The target was an EAL domain-containing protein from Mesorhizobium, possibly a single domain of it: MGVQAPVRHLENVAEELVREAFRGSQLGYIVSIKATIAVVRELGPDLSVTDCELVGMIVELATHEGLFIAFDVSES

The starting binder was a nanobody (VHH): QVQLVESGGGLVQAGGSLRLSCAASGRTSSIDIVGWFRQAPGKEREFVAAIFWSSGSAYYADSVKGRFTISRDNAKNTVYLQMNSLKPEDTAVYYCAAETKSPIIINRPENYDYWGQGTQVTVSS

Predicted starting complex, target first:
């Protein structure tokens, strides 16, 4: 098992997967948080990042790209 | 193996209301999201509204917010679009669409595999 950055190594991979999930998106598109998490988990099954951290990444990146967000995850 | 049939379209005067229905059949337990799209002559299909089947969370195009309401009746496997305060620019063929695994981008018609044949809505001025 290779060790990357100890605390943030999975964040970089997770952020890259979220960016790839948004590839080709255009202004005005509505992104599903739930569907994005599912794709990230499918592509990175060993990621240790929490769903809460993924939601934060998704919101930040979608907002930066001018995308609308469907907040379709339960708060609990 | 999901089939969708729209109904409820017709001719209505501006300011009027219509309620569209989208009845699903087949493997309806696998449906994750249902959307309504519309297409006016000479234009591309555009997003109107979507609802997640299990949660009932709903999302709308800006042009219809406050006027249209999407809802579902899971016991009848039917999604409704209540259209109020109709305007001539709402004139279009309305299509329901469904997907068994919600796409990341929910307001693109290209991301849905199952489509009804459409119902015409005409709003006269």
């Amino acid at each position: 098992m290779g060790v990357q950055a100890p605390v943030r190594h999975l964040e970089n991979v997770a952020e890259e997967l979220v960016r790839e999930a948004f590839r080709g998106s255009q202004l005005g598109y509505i992104v599903s948080i739930k569907a994005t998490i599912a794709v990230v988990r499918e592509l990175g099954p060993d990621l240790s990042v929490t769903d809460c951290e993924l939601v934060g990444m998704i919101v930040e990146l979608a907002t930066h790209e001018g995308l609308f967000i469907a907040f379709d995850v339960s708060e609990s | 193996q999901v089939q969708l049939v729209e109904s409820g379209g017709g001719l209505v005067q501006a300011g009027g209301s219509l309620r569209l229905s989208c009845a699903a059949s087949g493997r309806t337990s696998s449906i994750d999201i249902v959307g309504w799209f519309r297409q006016a002559p000479g234009k591309e299909r555009e997003f109107v509204a979507a609802i997640f089947w299990s949660s009932g969370s709903a999302y709308y195009a800006d042009s219809v917010k406050g006027r249209f309401t999407i809802s579902r009746d899971n016991a009848k496997n039917t999604v409704y679009l209540q259209m109020n305060s109709l305007k001539p620019e709402d004139t279009a063929v309305y299509y329901c669409a469904a997907e068994t695994k919600s796409p990341i981008i929910i307001n693109r018609p290209e991301n849905y595999d199952y489509w009804g044949q459409g119902t015409q809505v005409t709003v006269s001025s």

At the starting site, the binder's CDR3 ran along the target strand I30 to S32, making backbone hydrogen bonds, and reached a helical patch around target F22 and A35. CDR2 lay against target A70 to D72, and framework F47 touched target I30. Numbering is sequential along each chain and follows no antibody scheme.

All structures and outcomes here were computed, and none was measured in a laboratory. Each step changed binder residues in the template, the best design so far, and was compared with it. Changes were carried forward only where stated.

## Step 1

F52L replaced a CDR2 ring resting on target D72, and I106V shortened a CDR3 residue that touched target I30 and bonded to its backbone. The pair was predicted to be deleterious. V106 kept those contacts, but L52 lost the target, and binder Y59 shifted its hydrogen bond from target F71 to D72. Losing the ring was the likelier cause.

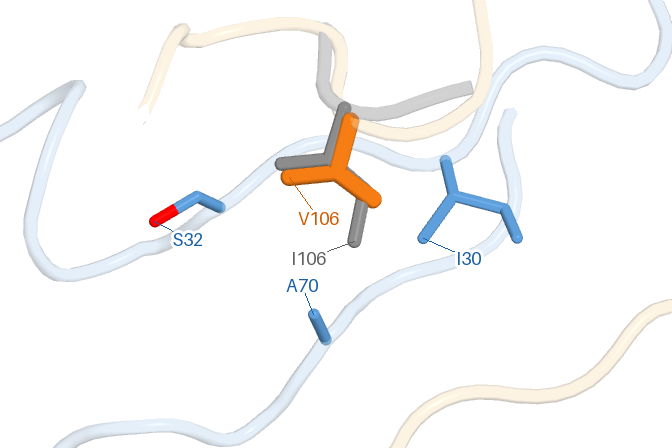
I106V beside target I30, S32 and A70, with the old side chain gray, the new one orange and target residues blue. In every panel, a dashed line is a polar contact in that particular model; the text goes by what most predictions agree on, which may be fewer bonds.

## Step 2

Y59H changed a CDR2 tyrosine that contacted target A70 and the F71 backbone. I104G removed a CDR3 side chain nestled among target A21, F22, V31, A35, T36 and V39. Together they were predicted to destabilize the complex greatly, and no reliable binding position emerged. Glycine would leave that largely hydrophobic pocket empty, though H59 may have contributed.

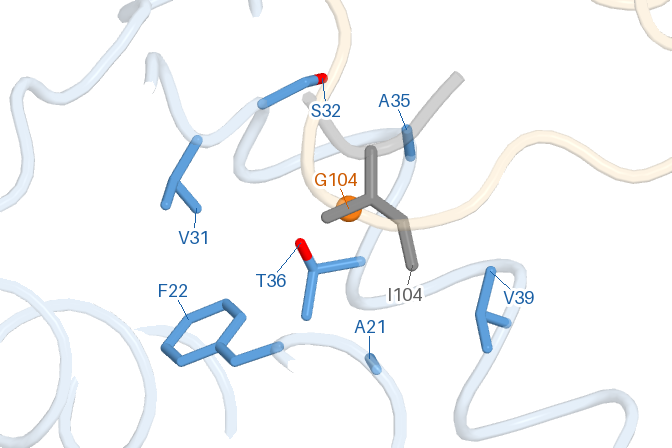
I104G with target A21, F22, V31, S32, A35, T36 and V39.

## Step 3

D32S altered a CDR1 residue grazing target K34, while I105T and I106R replaced isoleucines lying against target Y29 and V31, and I30, respectively. The prediction was strongly deleterious, with the binder's placement uncertain. Polar and charged groups probably suited this nonpolar stretch poorly.

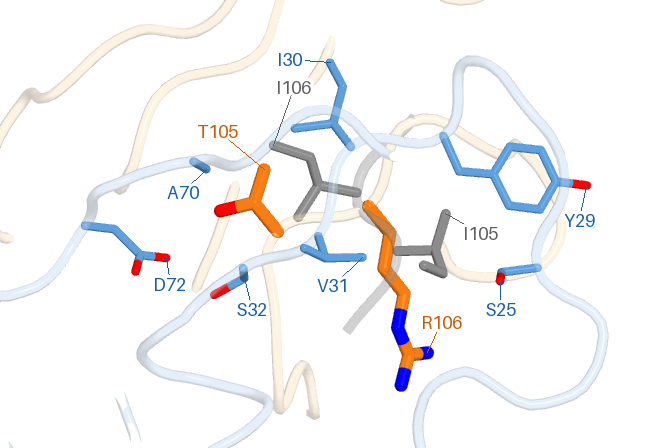
I105T and I106R, laid onto the earlier design's pose, with target Y29, I30, V31 and S32.

## Step 4

F52Y added a hydroxyl to the ring on target D72, and K101R changed a CDR3 lysine salt-bridged to target E42. These changes were predicted to stabilize the complex, and the variant became the template. Y52 stayed against D72 and now hydrogen-bonded to it, while R101 preserved the salt bridge. The added bond plausibly helped, though neither change was tested alone.

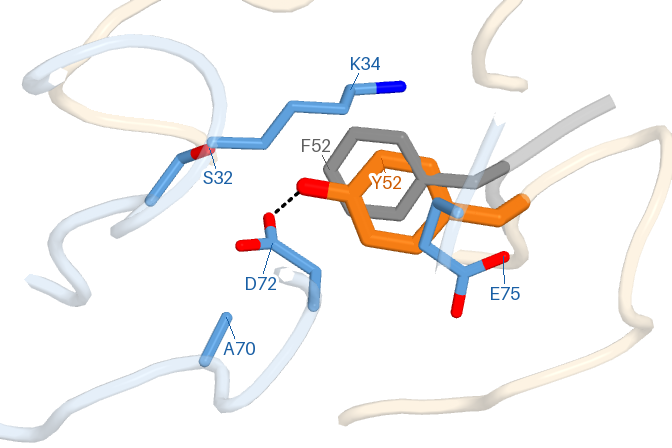
F52Y with target S32, K34, A70, D72 and E75.

## Step 5

Y52R replaced the tyrosine bonded to target D72, and I104S replaced the isoleucine in the helical pocket. A large destabilization was predicted, and the binder could not be placed with confidence. Serine was probably too small and polar for the pocket, and the loss of the ring may have compounded this.

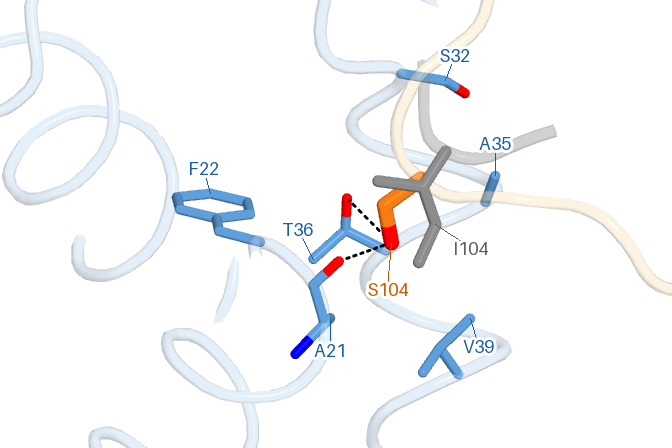
I104S with target A21, F22, S32, A35, T36 and V39.

## Step 6

Y52S, S57M and Y59R all fell in CDR2, where Y52 contacted target D72, S57 had no lasting partner and Y59 leaned on target A70. The set was predicted to be highly deleterious. No dependable arrangement was found, perhaps because the loop had lost the aromatic surfaces it presented to the target.

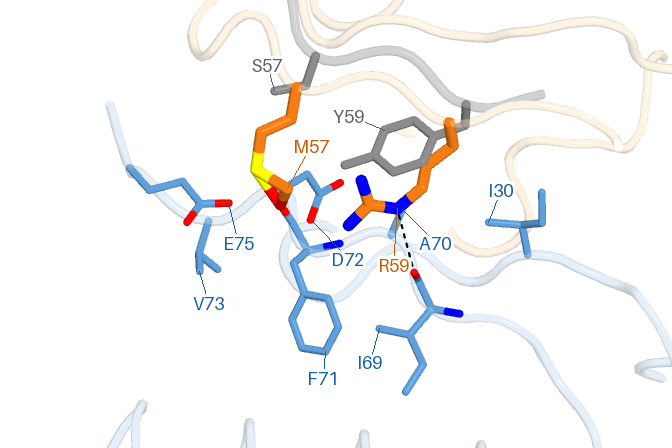
Y59R and S57M near target I69, A70, F71, D72 and E75.

## Step 7

In CDR3, R108I replaced an arginine that lay against target Y29 and hydrogen-bonded to it, and D113A changed a residue with no regular target contact. The predicted effect was neutral, so the template stood. I108 still touched Y29, suggesting that the hydrogen bond was dispensable.

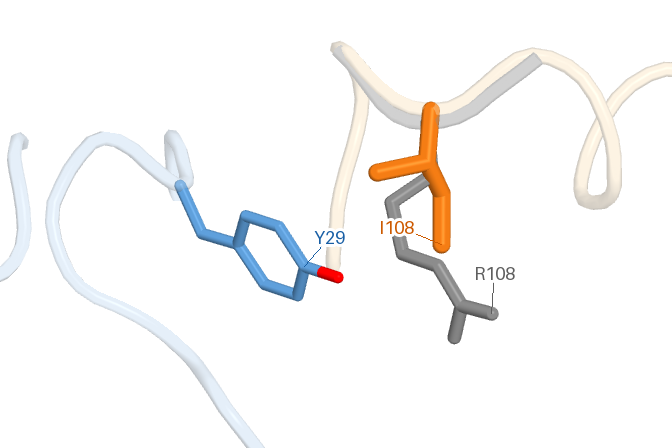
R108I beside target Y29.

## Step 8

Y52F removed the hydroxyl bonded to target D72. With it came P103V, at a CDR3 residue brushing target S32 and A35, and Y112F, at one with no persistent contact. The combination was predicted to destabilize the complex. F52 touched D72 without a hydrogen bond, and the salt bridges from binder D32 to target K34 and binder R101 to target E42 disappeared. These polar losses probably outweighed new contacts with target A35 and V31.

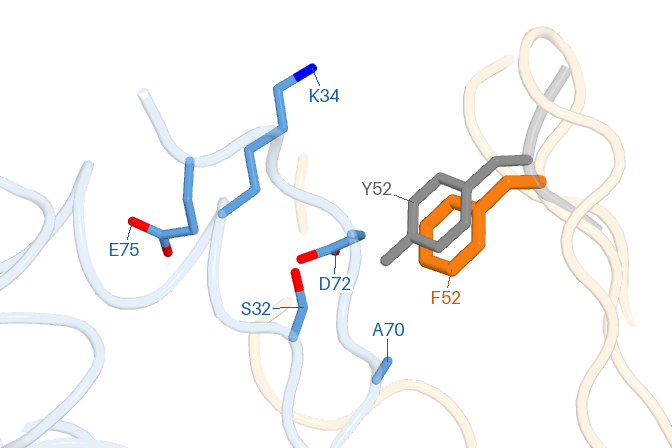
Y52F with target S32, K34, A70, D72 and E75.

## Step 9

S102T enlarged a CDR3 serine that skimmed target K34 and A35, and I105P replaced the isoleucine against target Y29 and V31. This was predicted to be severely deleterious, leaving the binding geometry unresolved. Proline may have distorted the backbone between binder I104 and I106, which paired with the target strand.

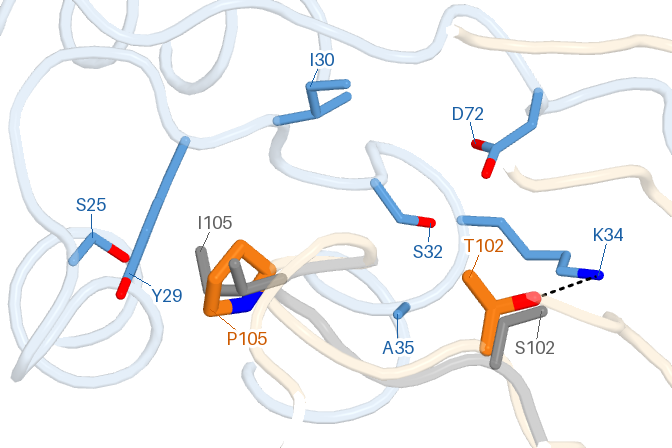
I105P and S102T with target Y29, I30, S32, K34 and A35.

## Step 10

Y59G stripped away the ring on target A70, and R108K changed the arginine on target Y29. The pair was predicted to be strongly destabilizing and gave no trustworthy placement. Because position 108 had tolerated isoleucine in step 7, the missing tyrosine was the stronger suspect.

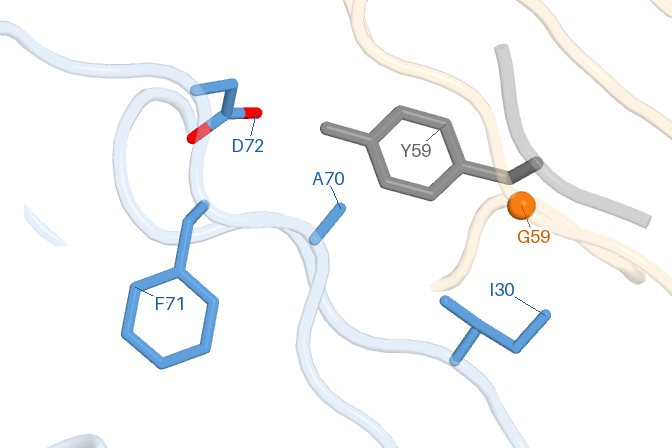
Y59G with target I30, A70, F71 and D72.

## Step 11

Y59L, I104S and R108Y changed the residues touching target A70, the helical pocket and target Y29, respectively. The outcome was predicted to be very deleterious, with no convincing bound structure. Serine again seemed a poor fit for the pocket, but its effect could not be separated from the others.

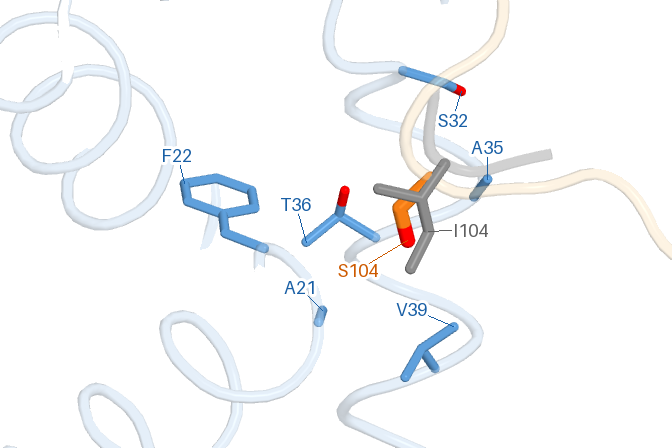
I104S among target A21, F22, A35, T36 and V39.

## Step 12

I105V and I106L changed the isoleucines on target Y29 and V31, and on target I30. They were predicted to be neutral and were not kept. V105 retained Y29, while binder I104 took up contact with V31. L106 preserved the backbone bond and side-chain contact with I30 and also reached target S32. Similar aliphatic side chains apparently served about equally well.

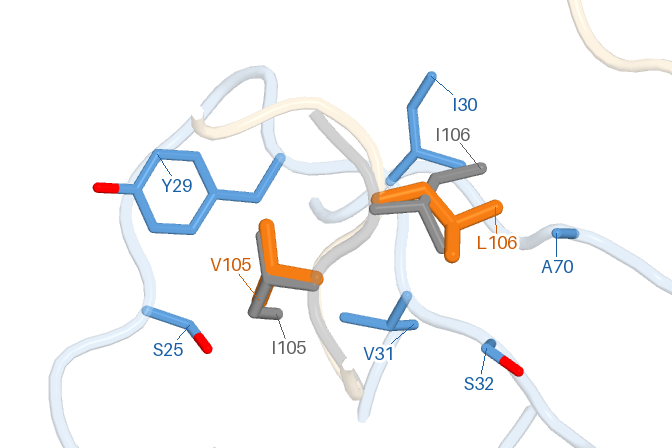
I105V and I106L with target Y29, I30, V31 and S32.

## Step 13

Y52R replaced the tyrosine on target D72, this time alongside I106L at the residue on target I30. The changes were predicted to destabilize the complex markedly. Yet R52 formed salt bridges with target D72 and E75 and a hydrogen bond to target S32, while the binder's bridges to target K34 and E42 vanished. L106 behaved as in step 12, so arginine was the likelier cause, its charge pairing apparently no substitute for the ring.

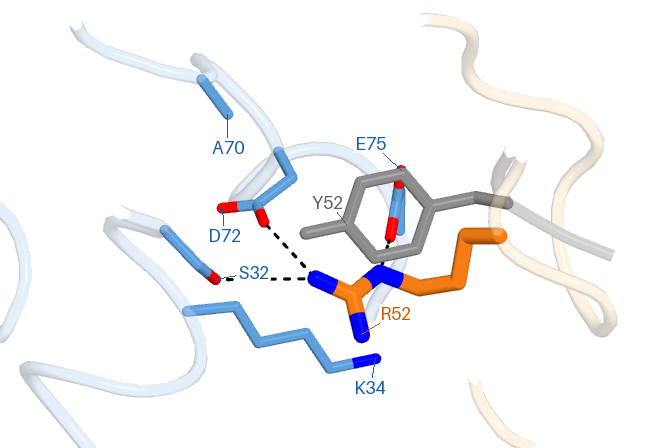
Y52R with target S32, K34, A70, D72 and E75.

## Step 14

D32P removed the CDR1 aspartate salt-bridged to target K34, and S102T changed the serine lightly touching target K34 and A35. The pair was predicted to be beneficial and entered the template. T102 settled against A35, P32 grazed target S76, and binder S54 gained a hydrogen bond to target E75, while binder F47 left target I30. Threonine's methyl and the new CDR2 bond may both have helped. The result also pointed to I105P as the problem in step 9.

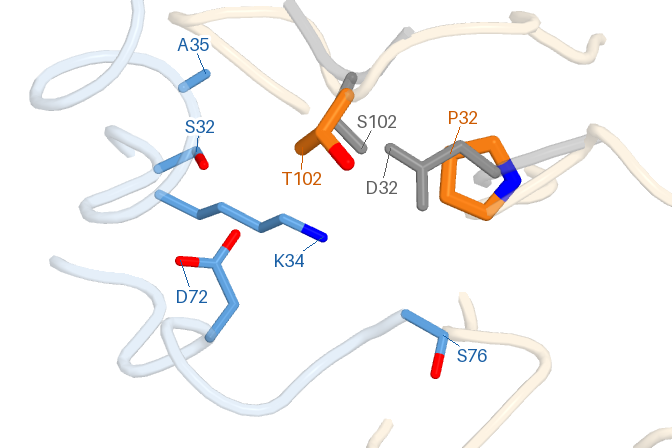
S102T and D32P with target S32, K34, A35, D72 and S76.

## Step 15

R101N replaced the arginine paired with target E42, P103K the proline brushing target S32 and A35, and I105L the isoleucine on target Y29 and V31. A strongly deleterious effect was predicted. N101 lost the salt bridge and K103 made only glancing contact, although L105 extended to target S25. The lost charge pair or a less rigid loop could have been responsible.

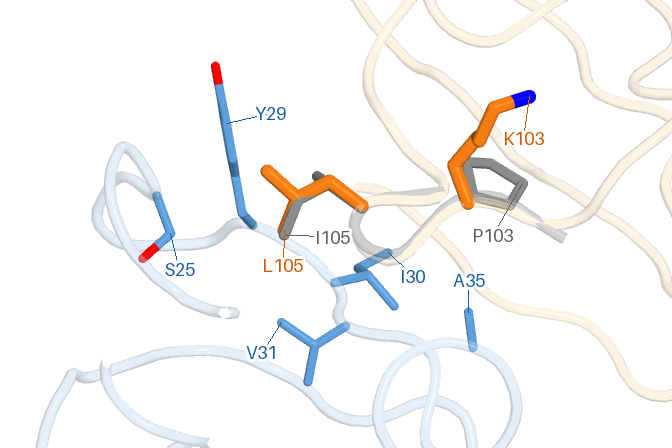
I105L and P103K with target S25, Y29, I30, V31 and A35.

## Step 16

T100E and N111S changed CDR3 residues without sustained target contacts, and I105V trimmed the side chain on target Y29 and V31. The set was predicted to stabilize the complex and became the template. V105 kept only Y29, and E100 and S111 found no lasting partner, so the contacts did not explain the gain.

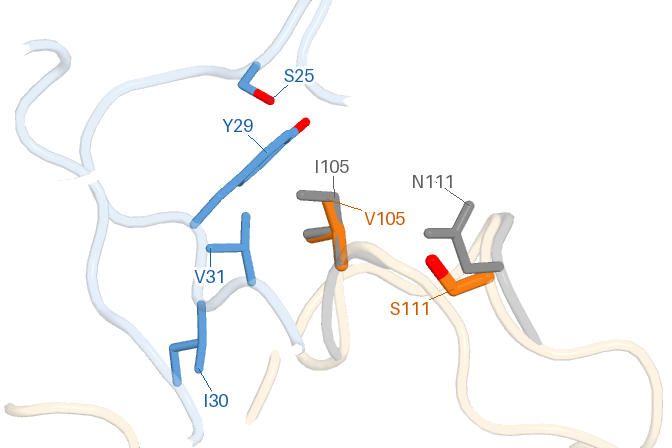
I105V with target S25, Y29, I30 and V31.

## Step 17

P32L changed the proline grazing target S76, S55D a CDR2 serine hydrogen-bonded to target E75, and V105F the valine on target Y29. Together they were predicted to be highly destabilizing. L32 and D55 lost the target. F105 spread across target F22, S25, Y29 and V31, but binder I104 lost F22 and binder Y52 lost E75. Aspartate was probably repelled by E75, and the large ring may have crowded I104.

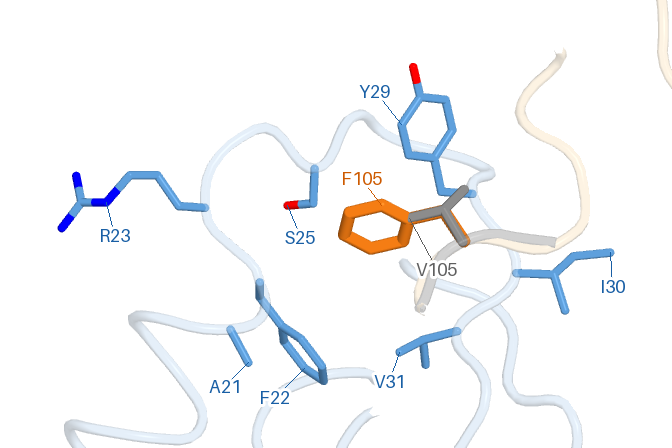
V105F with target A21, F22, S25, Y29 and V31.

## Step 18

P32K replaced the proline near target S76, and I106T the isoleucine on target I30. The prediction was severely deleterious, and the binder's position was uncertain. Threonine may have been too polar for I30, and lysine may have been repelled by target K34.

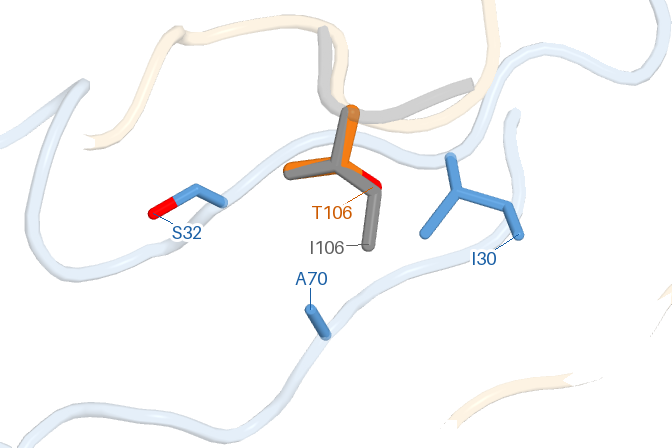
I106T with target I30, S32 and A70.

## The resulting design

The best design came from step 16 and carried D32P, F52Y, T100E, K101R, S102T, I105V and N111S. It was predicted to form a far more stable complex than the start, with a confidently modelled interface.

Its sequence was: QVQLVESGGGLVQAGGSLRLSCAASGRTSSIPIVGWFRQAPGKEREFVAAIYWSSGSAYYADSVKGRFTISRDNAKNTVYLQMNSLKPEDTAVYYCAAEERTPIVINRPESYDYWGQGTQVTVSS

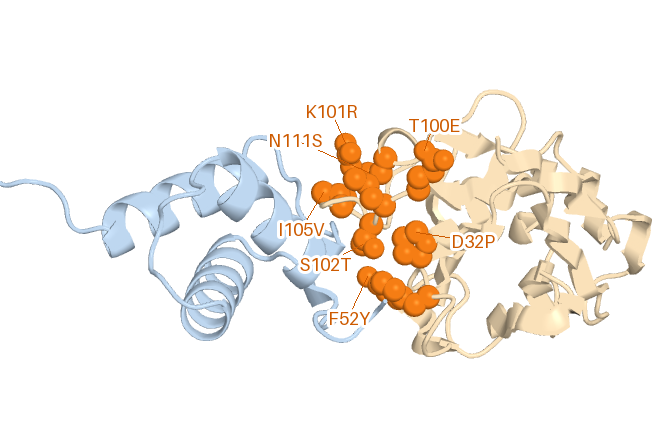
The whole final complex, with the target pale blue, the binder pale orange and side chains that differ from the start as orange spheres.

## What the predictions favored

In CDR3, the predictions favored I104 in the pocket of target A21, F22, A35 and V39, with backbone bonds from binder 104, 106 and 107 to target S32, I30 and G28. Medium aliphatic side chains suited binder 105 and 106, against target Y29 and I30, and threonine suited 102, against target A35. Position 108 touched target Y29 but tolerated isoleucine. Binder R101 was retained, although its bridge to target E42 was not among the final steady contacts.

In CDR2, they favored Y52 on target D72, Y59 on target A70, and small hydrogen-bonding serines at 54 and 55 facing target E75.

They disfavored glycine or serine at binder 104, polar residues at 105 or 106, proline or phenylalanine at 105, aspartate at 55, and replacement of either contacting CDR2 tyrosine, even by an arginine that gained salt bridges. Every step combined changes, so these preferences remained inferences about individual positions.